The target is acylphosphatase from Corynebacterium glutamicum.

Target sequence: MEKVRLTAFVHGHVQGVGFRWWTTSQARELKLAGSASNLSDGRVCVVAEGPQTQCEELLRRLKENPSSYRRPGHVDTVIEQWGEPRDVEGFVER

Starting antibody Fv, numbered sequentially along each chain: VH: EVQLVESGGGLVQPGRSLRLSCTASGFTISNSFMDWVRQAPGKGLEWVAEIRGAGSRYHTEYAESVKGRFTISRDDSKSIVYLQMNSLRTEDTALYYCTRFNFGASGYDDPEYDIVWGKGTTVTVSS VL: DIQMTQSPSSVSASVGDRVTITCRASQSVIIILNWYQQKPGKAPKLLIYKISSLQSGVPSRFSGSGSGTDFTLTISSLQPEDFASYFCQQGYLTPLTFGGGTKVEME

Co-folded model of the target and the binder:
Amino acid sequence: MEKVRLTAFVHGHVQGVGFRWWTTSQARELKLAGSASNLSDGRVCVVAEGPQTQCEELLRRLKENPSSYRRPGHVDTVIEQWGEPRDVEGFVER
Amino acid sequence: EVQLVESGGGLVQPGRSLRLSCTASGFTISNSFMDWVRQAPGKGLEWVAEIRGAGSRYHTEYAESVKGRFTISRDDSKSIVYLQMNSLRTEDTALYYCTRFNFGASGYDDPEYDIVWGKGTTVTVSS
Amino acid sequence: DIQMTQSPSSVSASVGDRVTITCRASQSVIIILNWYQQKPGKAPKLLIYKISSLQSGVPSRFSGSGSGTDFTLTISSLQPEDFASYFCQQGYLTPLTFGGGTKVEME
Repeated sequence: MEKVRLTAFVHGHVQGVGFRWWTTSQARELKLAGSASNLSDGRVCVVAEGPQTQCEELLRRLKENPSSYRRPGHVDTVIEQWGEPRDVEGFVER
Repeated sequence: EVQLVESGGGLVQPGRSLRLSCTASGFTISNSFMDWVRQAPGKGLEWVAEIRGAGSRYHTEYAESVKGRFTISRDDSKSIVYLQMNSLRTEDTALYYCTRFNFGASGYDDPEYDIVWGKGTTVTVSS
Repeated sequence: DIQMTQSPSSVSASVGDRVTITCRASQSVIIILNWYQQKPGKAPKLLIYKISSLQSGVPSRFSGSGSGTDFTLTISSLQPEDFASYFCQQGYLTPLTFGGGTKVEME
């Protein structure tokens, strides 16, 4: 099964509102491994590894405004990067 | 103690309007998602509307059955959520619950789940 | 929209019986699946949140399990106060949806 790695930097009102928990829930439903991490500049860094279709769906949910998936906070911009998997396991908040 | 108390229900004729209020106490509602859920006599539960918190710019969502007729709003300084119901129909007859489906305000690995229901207020739409 | 199909619609049981109620989602509902108890004229009472987490103050005879599209509420030994209706609910996406309910009645 071919995996990809998505790294998404999420700008907006995304810290202190439940956004990392929500992202973790979405990623686990999509069976993705990775993490959602608060950055010191107010962004959240989302890393997801798995099938390309599932990573693309997570990215779509991160970008959707307004969110149909009850995403807390507000997303202004998402900057994504694609790369090779590092074979992480599970999805965690950081 | 966390409580939600609904008010404003009553008997109204079809085509008329009614405004429900939900007063929250024991917590700060500003980042909570607040919802209305209704239950027609002898029927199941039906979600009606949601208004999201300040961090979500107070975004609103509506069930298709009420879209265009009902408006959810909030006044966080008073800890009140409203449901303005216009063009009421007999099928809107139900017990209306105010609810909080909160995922935690301060970010988390596994949120403390904090679901609160009010006791409901009855709306009867009848000629 | 996610439909929640709940079964059975009713069950007759005696005190001490093990009761199992199932809920099937029309598409995957992963972490935000809740179970409620409702008695006539009362608001729903949360029993289980996030599939399997027991709400504070709820007796340990209640448990939840499941994944993907299939979820189960189990009452390991029915008590007199457990005769009520039970509902599943997904909070994953709007519109929020509920199962049709299961009435647990005294045999």

Every structure here is predicted, and every binding outcome is inferred from those models without any measurement.

Q: Is the VH Gly55Asp mutant predicted to bind the target more strongly than the starting design?

A: No, it appears comparable. In CDR-H2, glycine makes a backbone hydrogen bond with target His74, whereas aspartate rests against target Val17. The exchange, along with shifts elsewhere, may roughly balance out. The starting design remains the incumbent, the best design so far and the basis for the next mutant.

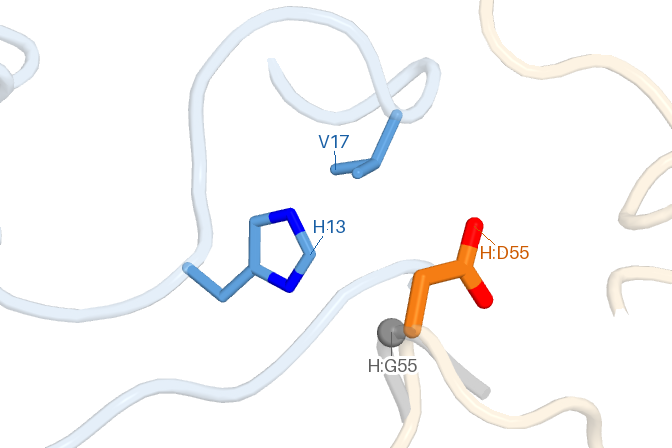
VH Gly55Asp, with the old residue in gray, the new side chain in orange and target His13 and Val17 in blue. In every panel, a dashed line is a polar contact in that particular model; the text goes by what most predictions agree on, which may be fewer bonds.

Q: Is predicted binding preserved with VH Phe33Trp, VL Leu93Lys and VL Thr94Val?

A: Preserved and improved. The larger ring in CDR-H1 keeps its contacts with target Arg70 and Pro72 and also reaches Arg71. In CDR-L3, lysine and valine retain their predecessors' contacts and both add packing against target Ser68. Fuller coverage of this target loop may explain the gain, though no single substitution can be credited. This mutant becomes the incumbent.

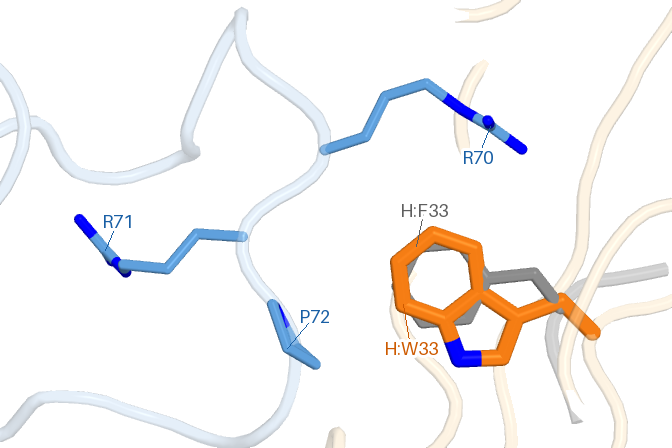
VH Phe33Trp beside target Arg70, Arg71 and Pro72.

Q: Is VH Glu50Trp with VL Lys93Trp harmful or helpful?

A: Harmful, by prediction. In the incumbent, VH Glu50 of CDR-H2 forms a salt bridge with target Arg70, and VL Lys93 lies against target Ser68 and Tyr69. The mutant cannot be placed reliably, so its contacts are unknown. Replacing a charge partner with a bulky neutral ring is a plausible cost. Neither substitution is kept.

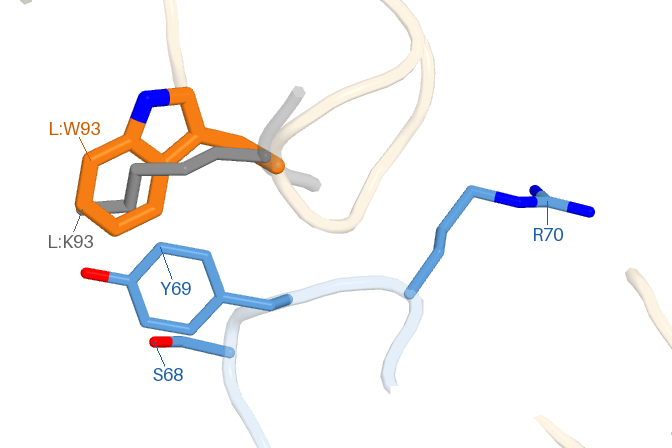
VL Lys93Trp with target Ser68, Tyr69 and Arg70.

Q: Is the mutant with VH Arg52Gln, VH Pro111Val and VL Leu96Tyr predicted to bind more strongly?

A: No, it appears to bind far more weakly. Beforehand, VH Arg52 sits near the like charge of target Arg70, VL Leu96 touches that same arginine, and VH Pro111 of CDR-H3 meets target Trp21. The new arrangement is too uncertain to show which change matters. The incumbent stays.

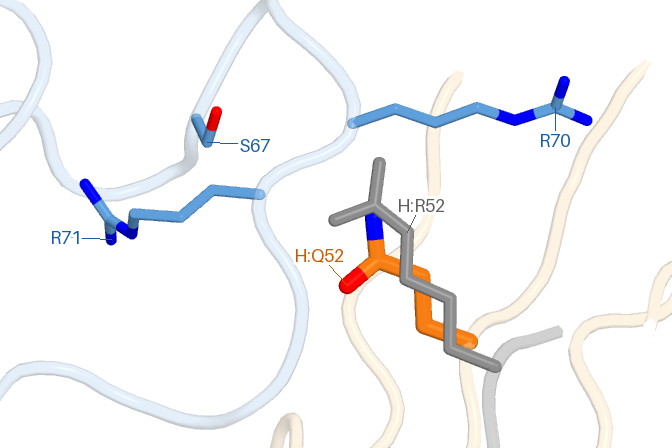
VH Arg52Gln with target Ser67, Arg70 and Arg71.

Q: Is predicted binding preserved with VL Tyr92Ile and VL Leu96Gln?

A: Preserved and improved. In CDR-L3, tyrosine hydrogen-bonds to target Glu29 and Arg61 and leans on Tyr69, while isoleucine only grazes the surface. Glutamine lies against target Arg70 as leucine does. The contacts do not explain the gain, since hydrogen bonds disappear without replacement. Both substitutions are carried forward.

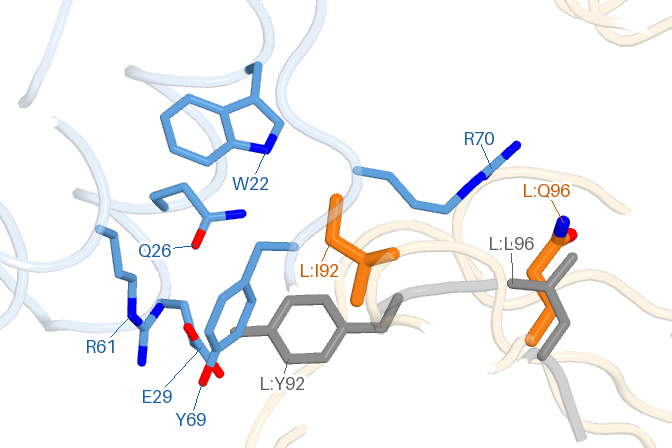
VL Tyr92Ile and Leu96Gln among target Glu29, Arg61, Tyr69 and Arg70.

Q: Is VH Phe101Glu with VH Phe103Ile harmful or helpful?

A: Helpful, the prediction suggests. At VH 101 in CDR-H3, a ring that hardly reaches target Arg70 gives way to a carboxylate that forms a salt bridge with it. VH Ile103 and Pro111 now leave target Trp21 to VH Tyr108, and VH Ala105 gains a backbone hydrogen bond with target Gly18. Better pairing of the arginine's positive charge is a likely contributor, but the loop's rearranged contacts may also count. The pair joins the incumbent.

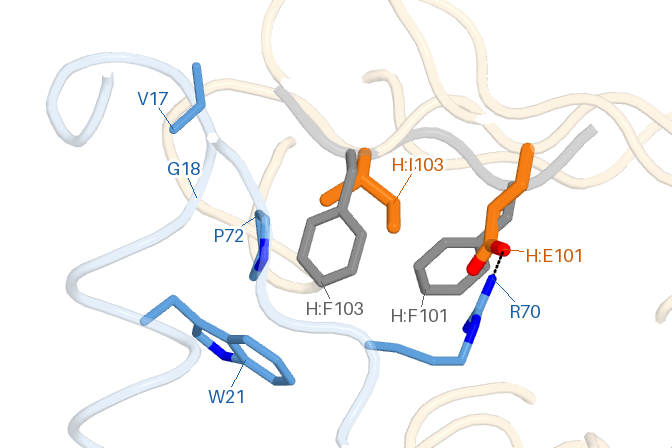
VH Phe101Glu and Phe103Ile with target Val17, Gly18, Trp21 and Arg70.

Q: Is the mutant with VH Ser56Leu and VL Val94Ala predicted to bind more strongly?

A: No, it appears to bind far more weakly. Leucine touches target Val17 and Gly73 but lacks the hydroxyl with which serine can bond to the Gly73 backbone. Alanine loses valine's packing against target Arg70 and its backbone hydrogen bond with Ser68. Either site could account for the drop, and the incumbent is unchanged.

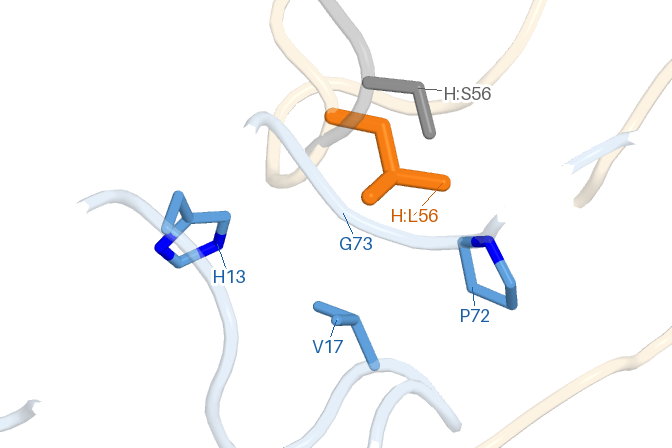
VH Ser56Leu near target His13, Val17, Pro72 and Gly73.

Q: Is predicted binding preserved with VH Arg52Gln and VH Ser106Leu?

A: Yes, essentially preserved. Glutamine removes a positive charge beside target Arg70 but also gives up packing against it, and these effects may cancel. VH 106 makes only glancing contact, with target Trp21 before and Gly18 after. The mutant is not adopted.

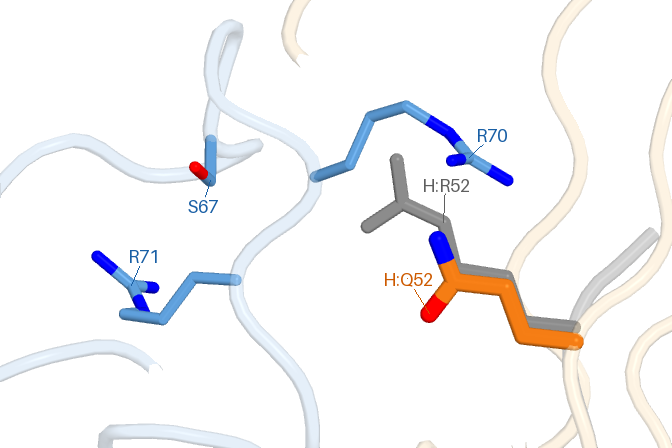
VH Arg52Gln alongside target Ser67, Arg70 and Arg71.

Q: Is VH Arg57Trp with VL Ile92Asp harmful or helpful?

A: Neither, as modelled. In CDR-H2, arginine hydrogen-bonds to target His74 and forms a salt bridge with Asp76. Tryptophan gives up those bonds but lies against target His13 and His74 and hydrogen-bonds to His13, perhaps compensating. VL 92 only skims the target with either side chain. The incumbent stays.

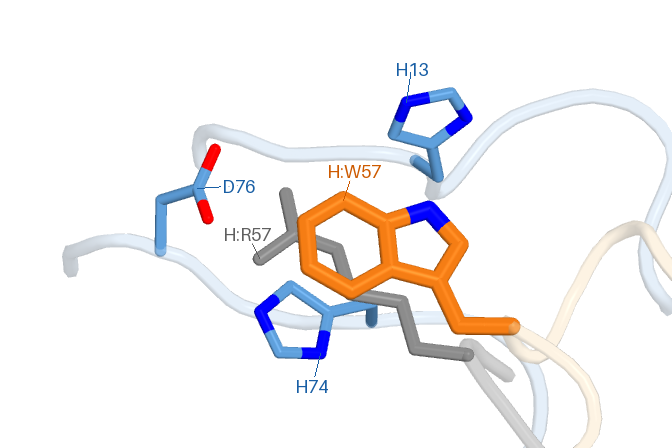
VH Arg57Trp with target His13, His74 and Asp76.

Q: Is the mutant with VL Ile30Arg and VL Gln96Trp predicted to bind more strongly?

A: No, it appears to bind more weakly. The CDR-L1 arginine keeps isoleucine's contact with target Glu29, without forming a salt bridge, and also meets target Arg28. Tryptophan still touches target Arg70, but VH Arg52 no longer does. The large ring may disturb the fit there, though the contacts give no clear cause. Both substitutions are dropped.

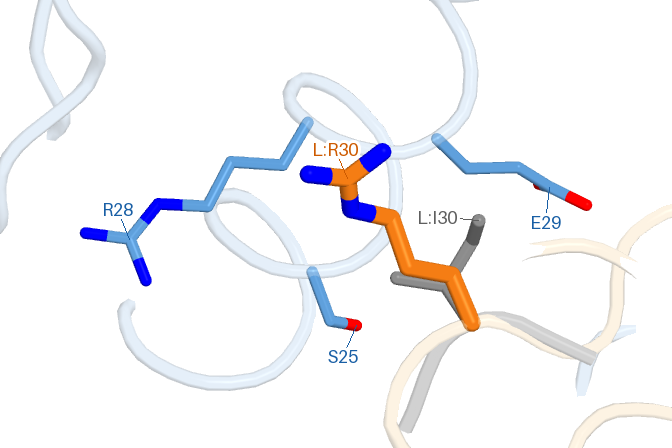
VL Ile30Arg beside target Ser25, Arg28 and Glu29.

Q: Is predicted binding preserved with VH Arg57Glu and VH Glu101Lys?

A: No, it is greatly reduced. VH Glu57 still touches target His74 but loses the hydrogen bond to it and the salt bridge with Asp76. VH Lys101 puts a positive charge beside target Arg70 in place of a salt bridge. Because tryptophan appears tolerated at VH 57, suspicion falls on introducing like charges and on unpairing the target arginine. The incumbent holds.

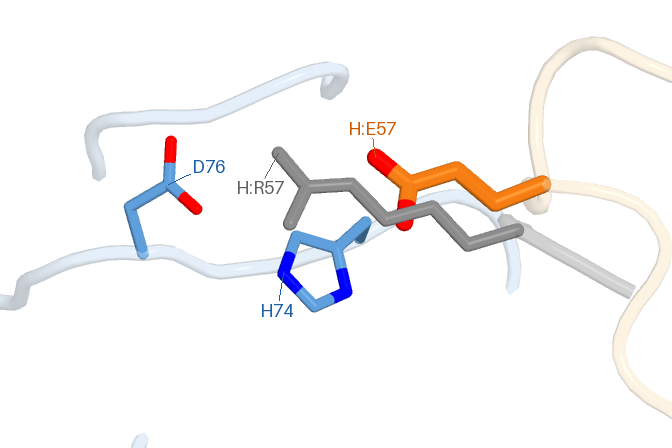
VH Arg57Glu with target His74 and Asp76.

Q: Is VH Tyr108Ser with VL Gln96Leu harmful or helpful?

A: Very harmful, by prediction. The CDR-H3 tyrosine lies against target Trp21 and hydrogen-bonds to Arg70, while the much shorter serine merely brushes target Gly18. VL 96 contacts target Arg70 either way. The lost tyrosine is the likelier cause, although this pair alone cannot prove it. The mutant is set aside.

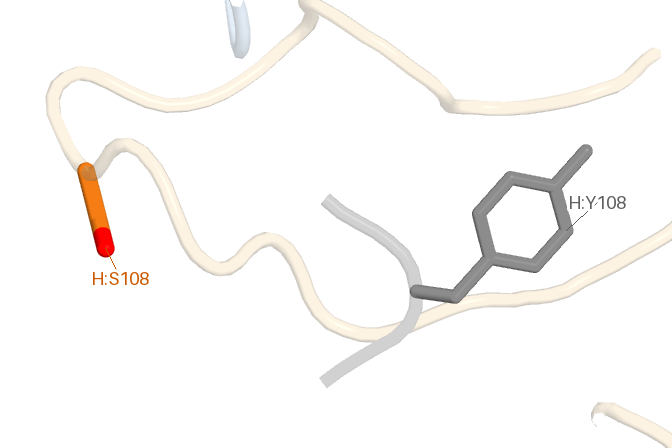
VH Tyr108Ser, with the old binder laid onto the new pose and no target residue near enough to draw.

Q: Is the mutant with VH Ala105Lys and VH Gly107Tyr predicted to bind more strongly?

A: No, it appears to bind far more weakly. Alanine fits against target Gly16 and makes a backbone hydrogen bond with Gly18, and lysine does neither. Glycine lightly touches target Gly18 and Trp21, whereas tyrosine finds no lasting partner. This stretch of CDR-H3 may lie too close to the target backbone for such large side chains. The incumbent remains.

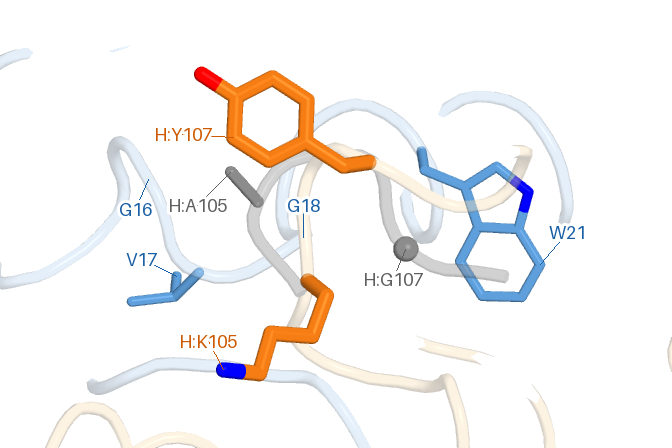
VH Ala105Lys and Gly107Tyr with target Gly16, Val17, Gly18 and Trp21.

Q: Is predicted binding preserved with VH Ala105Val and VL Gly91Gln?

A: Yes, essentially preserved. Valine keeps alanine's contact with target Gly16 and its backbone bond with Gly18. In CDR-L3, glutamine keeps glycine's backbone hydrogen bond to target Arg70. Such bonds can survive a substitution if the new side chain fits, which probably explains the tolerance. Neither change is carried forward.

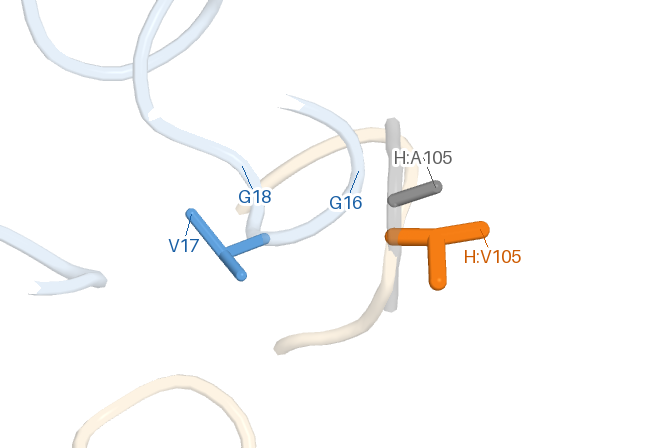
VH Ala105Val beside target Gly16, Val17 and Gly18.

Q: Is VH Glu50Asp with VH Gly107Val harmful or helpful?

A: Very harmful, as modelled. Aspartate retains the salt bridge with target Arg70. Valine loses glycine's light contacts, and nearby VH Ala105 lets go of target Gly16 and Gly18. A branched residue may distort a loop that needs glycine's flexibility, though the shorter acid could also contribute. The incumbent stays.

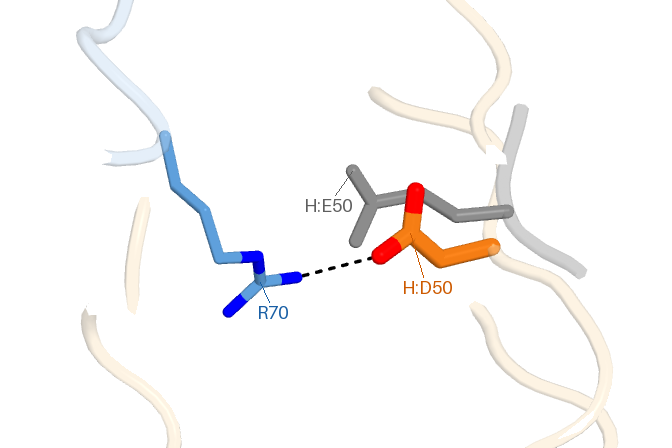
VH Glu50Asp with target Arg70.

Q: Is the VL Gln96Leu mutant predicted to bind more strongly?

A: Yes, it appears to. Both residues contact target Arg70, but leucine may better suit the nonpolar stem of that side chain. Elsewhere, the backbone bond with target Gly18 passes from VH Ala105 to Gly104, VH Asp109 gains a hydrogen bond to target Trp21, and VL Val94 loses its bond with target Ser68. This return to the starting residue becomes the incumbent. It also points to VH Tyr108Ser as the damaging half of their earlier pairing.

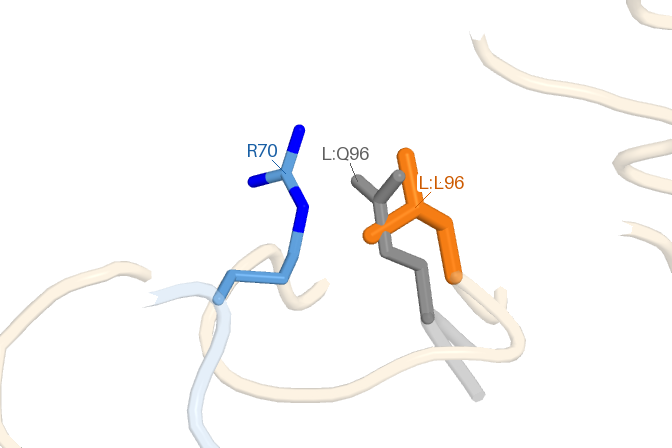
VL Gln96Leu beside target Arg70.

Q: Is predicted binding preserved with VH Gly107Tyr and VL Ile92Tyr?

A: No, it is greatly reduced. Unlike glycine, VH Tyr107 hydrogen-bonds to the backbone of target Gly16 and Val17. VL Tyr92 keeps contact with target Tyr69 and adds bonds to Gln26 and Arg61. These gains do not explain the drop, but VH Gly104 loses its backbone bond with target Gly18, again suggesting a disturbed CDR-H3. Neither tyrosine is kept.

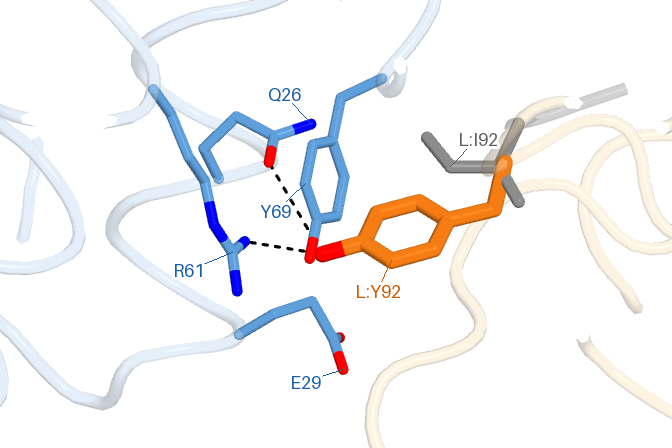
VL Ile92Tyr with target Gln26, Glu29, Arg61 and Tyr69.

Q: Is VH Gly55Ala with VL Ile92Asp harmful or helpful?

A: Slightly harmful, the prediction suggests. Where glycine only grazes the target, alanine meets target His13 and forms a backbone bond with His74. Aspartate, however, loses isoleucine's packing against target Tyr69, which may outweigh that gain. The earlier incumbent in which aspartate appears tolerated has little such packing to lose. The present incumbent stands.

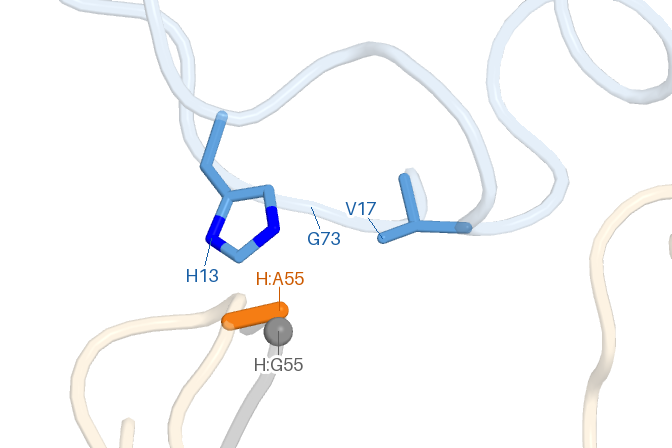
VH Gly55Ala near target His13, Val17 and Gly73.

The best design overall is the incumbent produced by VL Gln96Leu alone. It differs from the start by VH Phe33Trp, Phe101Glu and Phe103Ile and by VL Tyr92Ile, Leu93Lys and Thr94Val. It is predicted to bind far better than the starting design, with a confidently modelled interface.

Final sequence: VH: EVQLVESGGGLVQPGRSLRLSCTASGFTISNSWMDWVRQAPGKGLEWVAEIRGAGSRYHTEYAESVKGRFTISRDDSKSIVYLQMNSLRTEDTALYYCTRENIGASGYDDPEYDIVWGKGTTVTVSS VL: DIQMTQSPSSVSASVGDRVTITCRASQSVIIILNWYQQKPGKAPKLLIYKISSLQSGVPSRFSGSGSGTDFTLTISSLQPEDFASYFCQQGIKVPLTFGGGTKVEME

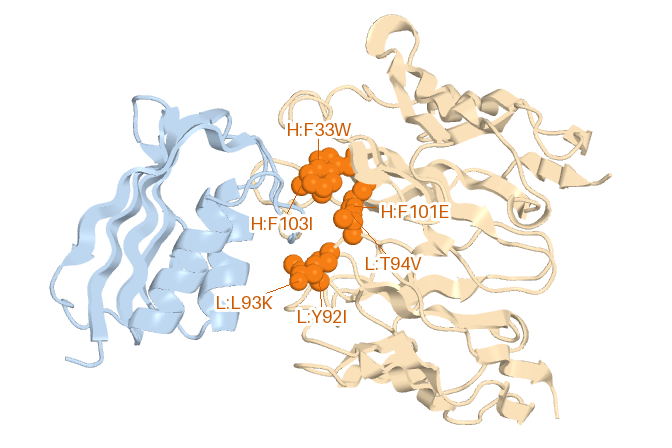
The final complex, with the target in pale blue, the binder in pale orange and the side chains that differ from the start as orange spheres.

The predictions favor a binder that surrounds target Arg70 with negative charge and close packing. Glutamates at VH 50 and 101 supply salt bridges, the VL 91 backbone adds a hydrogen bond, and VH Trp33, VL Val94 and VL Leu96 supply nonpolar surface. Alongside, VL Ile92 and Lys93 cover target Tyr69, and the small, polar VH Ser56 bonds to the backbone of target Gly73.

They also favor an aromatic residue at VH 108 against target Trp21, supported by VL Ile31 and Ile32, and a compact CDR-H3 along target Gly16 to Gly18, with alanine or valine at VH 105 and glycine at VH 107. Every mutant replacing that glycine fares far worse, though each carries a second substitution. VH 52, VH 55 and VL 91 seem more permissive, and VH 57 appears to accept arginine or tryptophan.

Mostly on the evidence of combined substitutions, the predictions disfavor new like charges facing target Arg70 or Asp76, large rings at VH 50 or VL 96, leucine at VH 56, and smaller side chains at VH 108 or VL 94.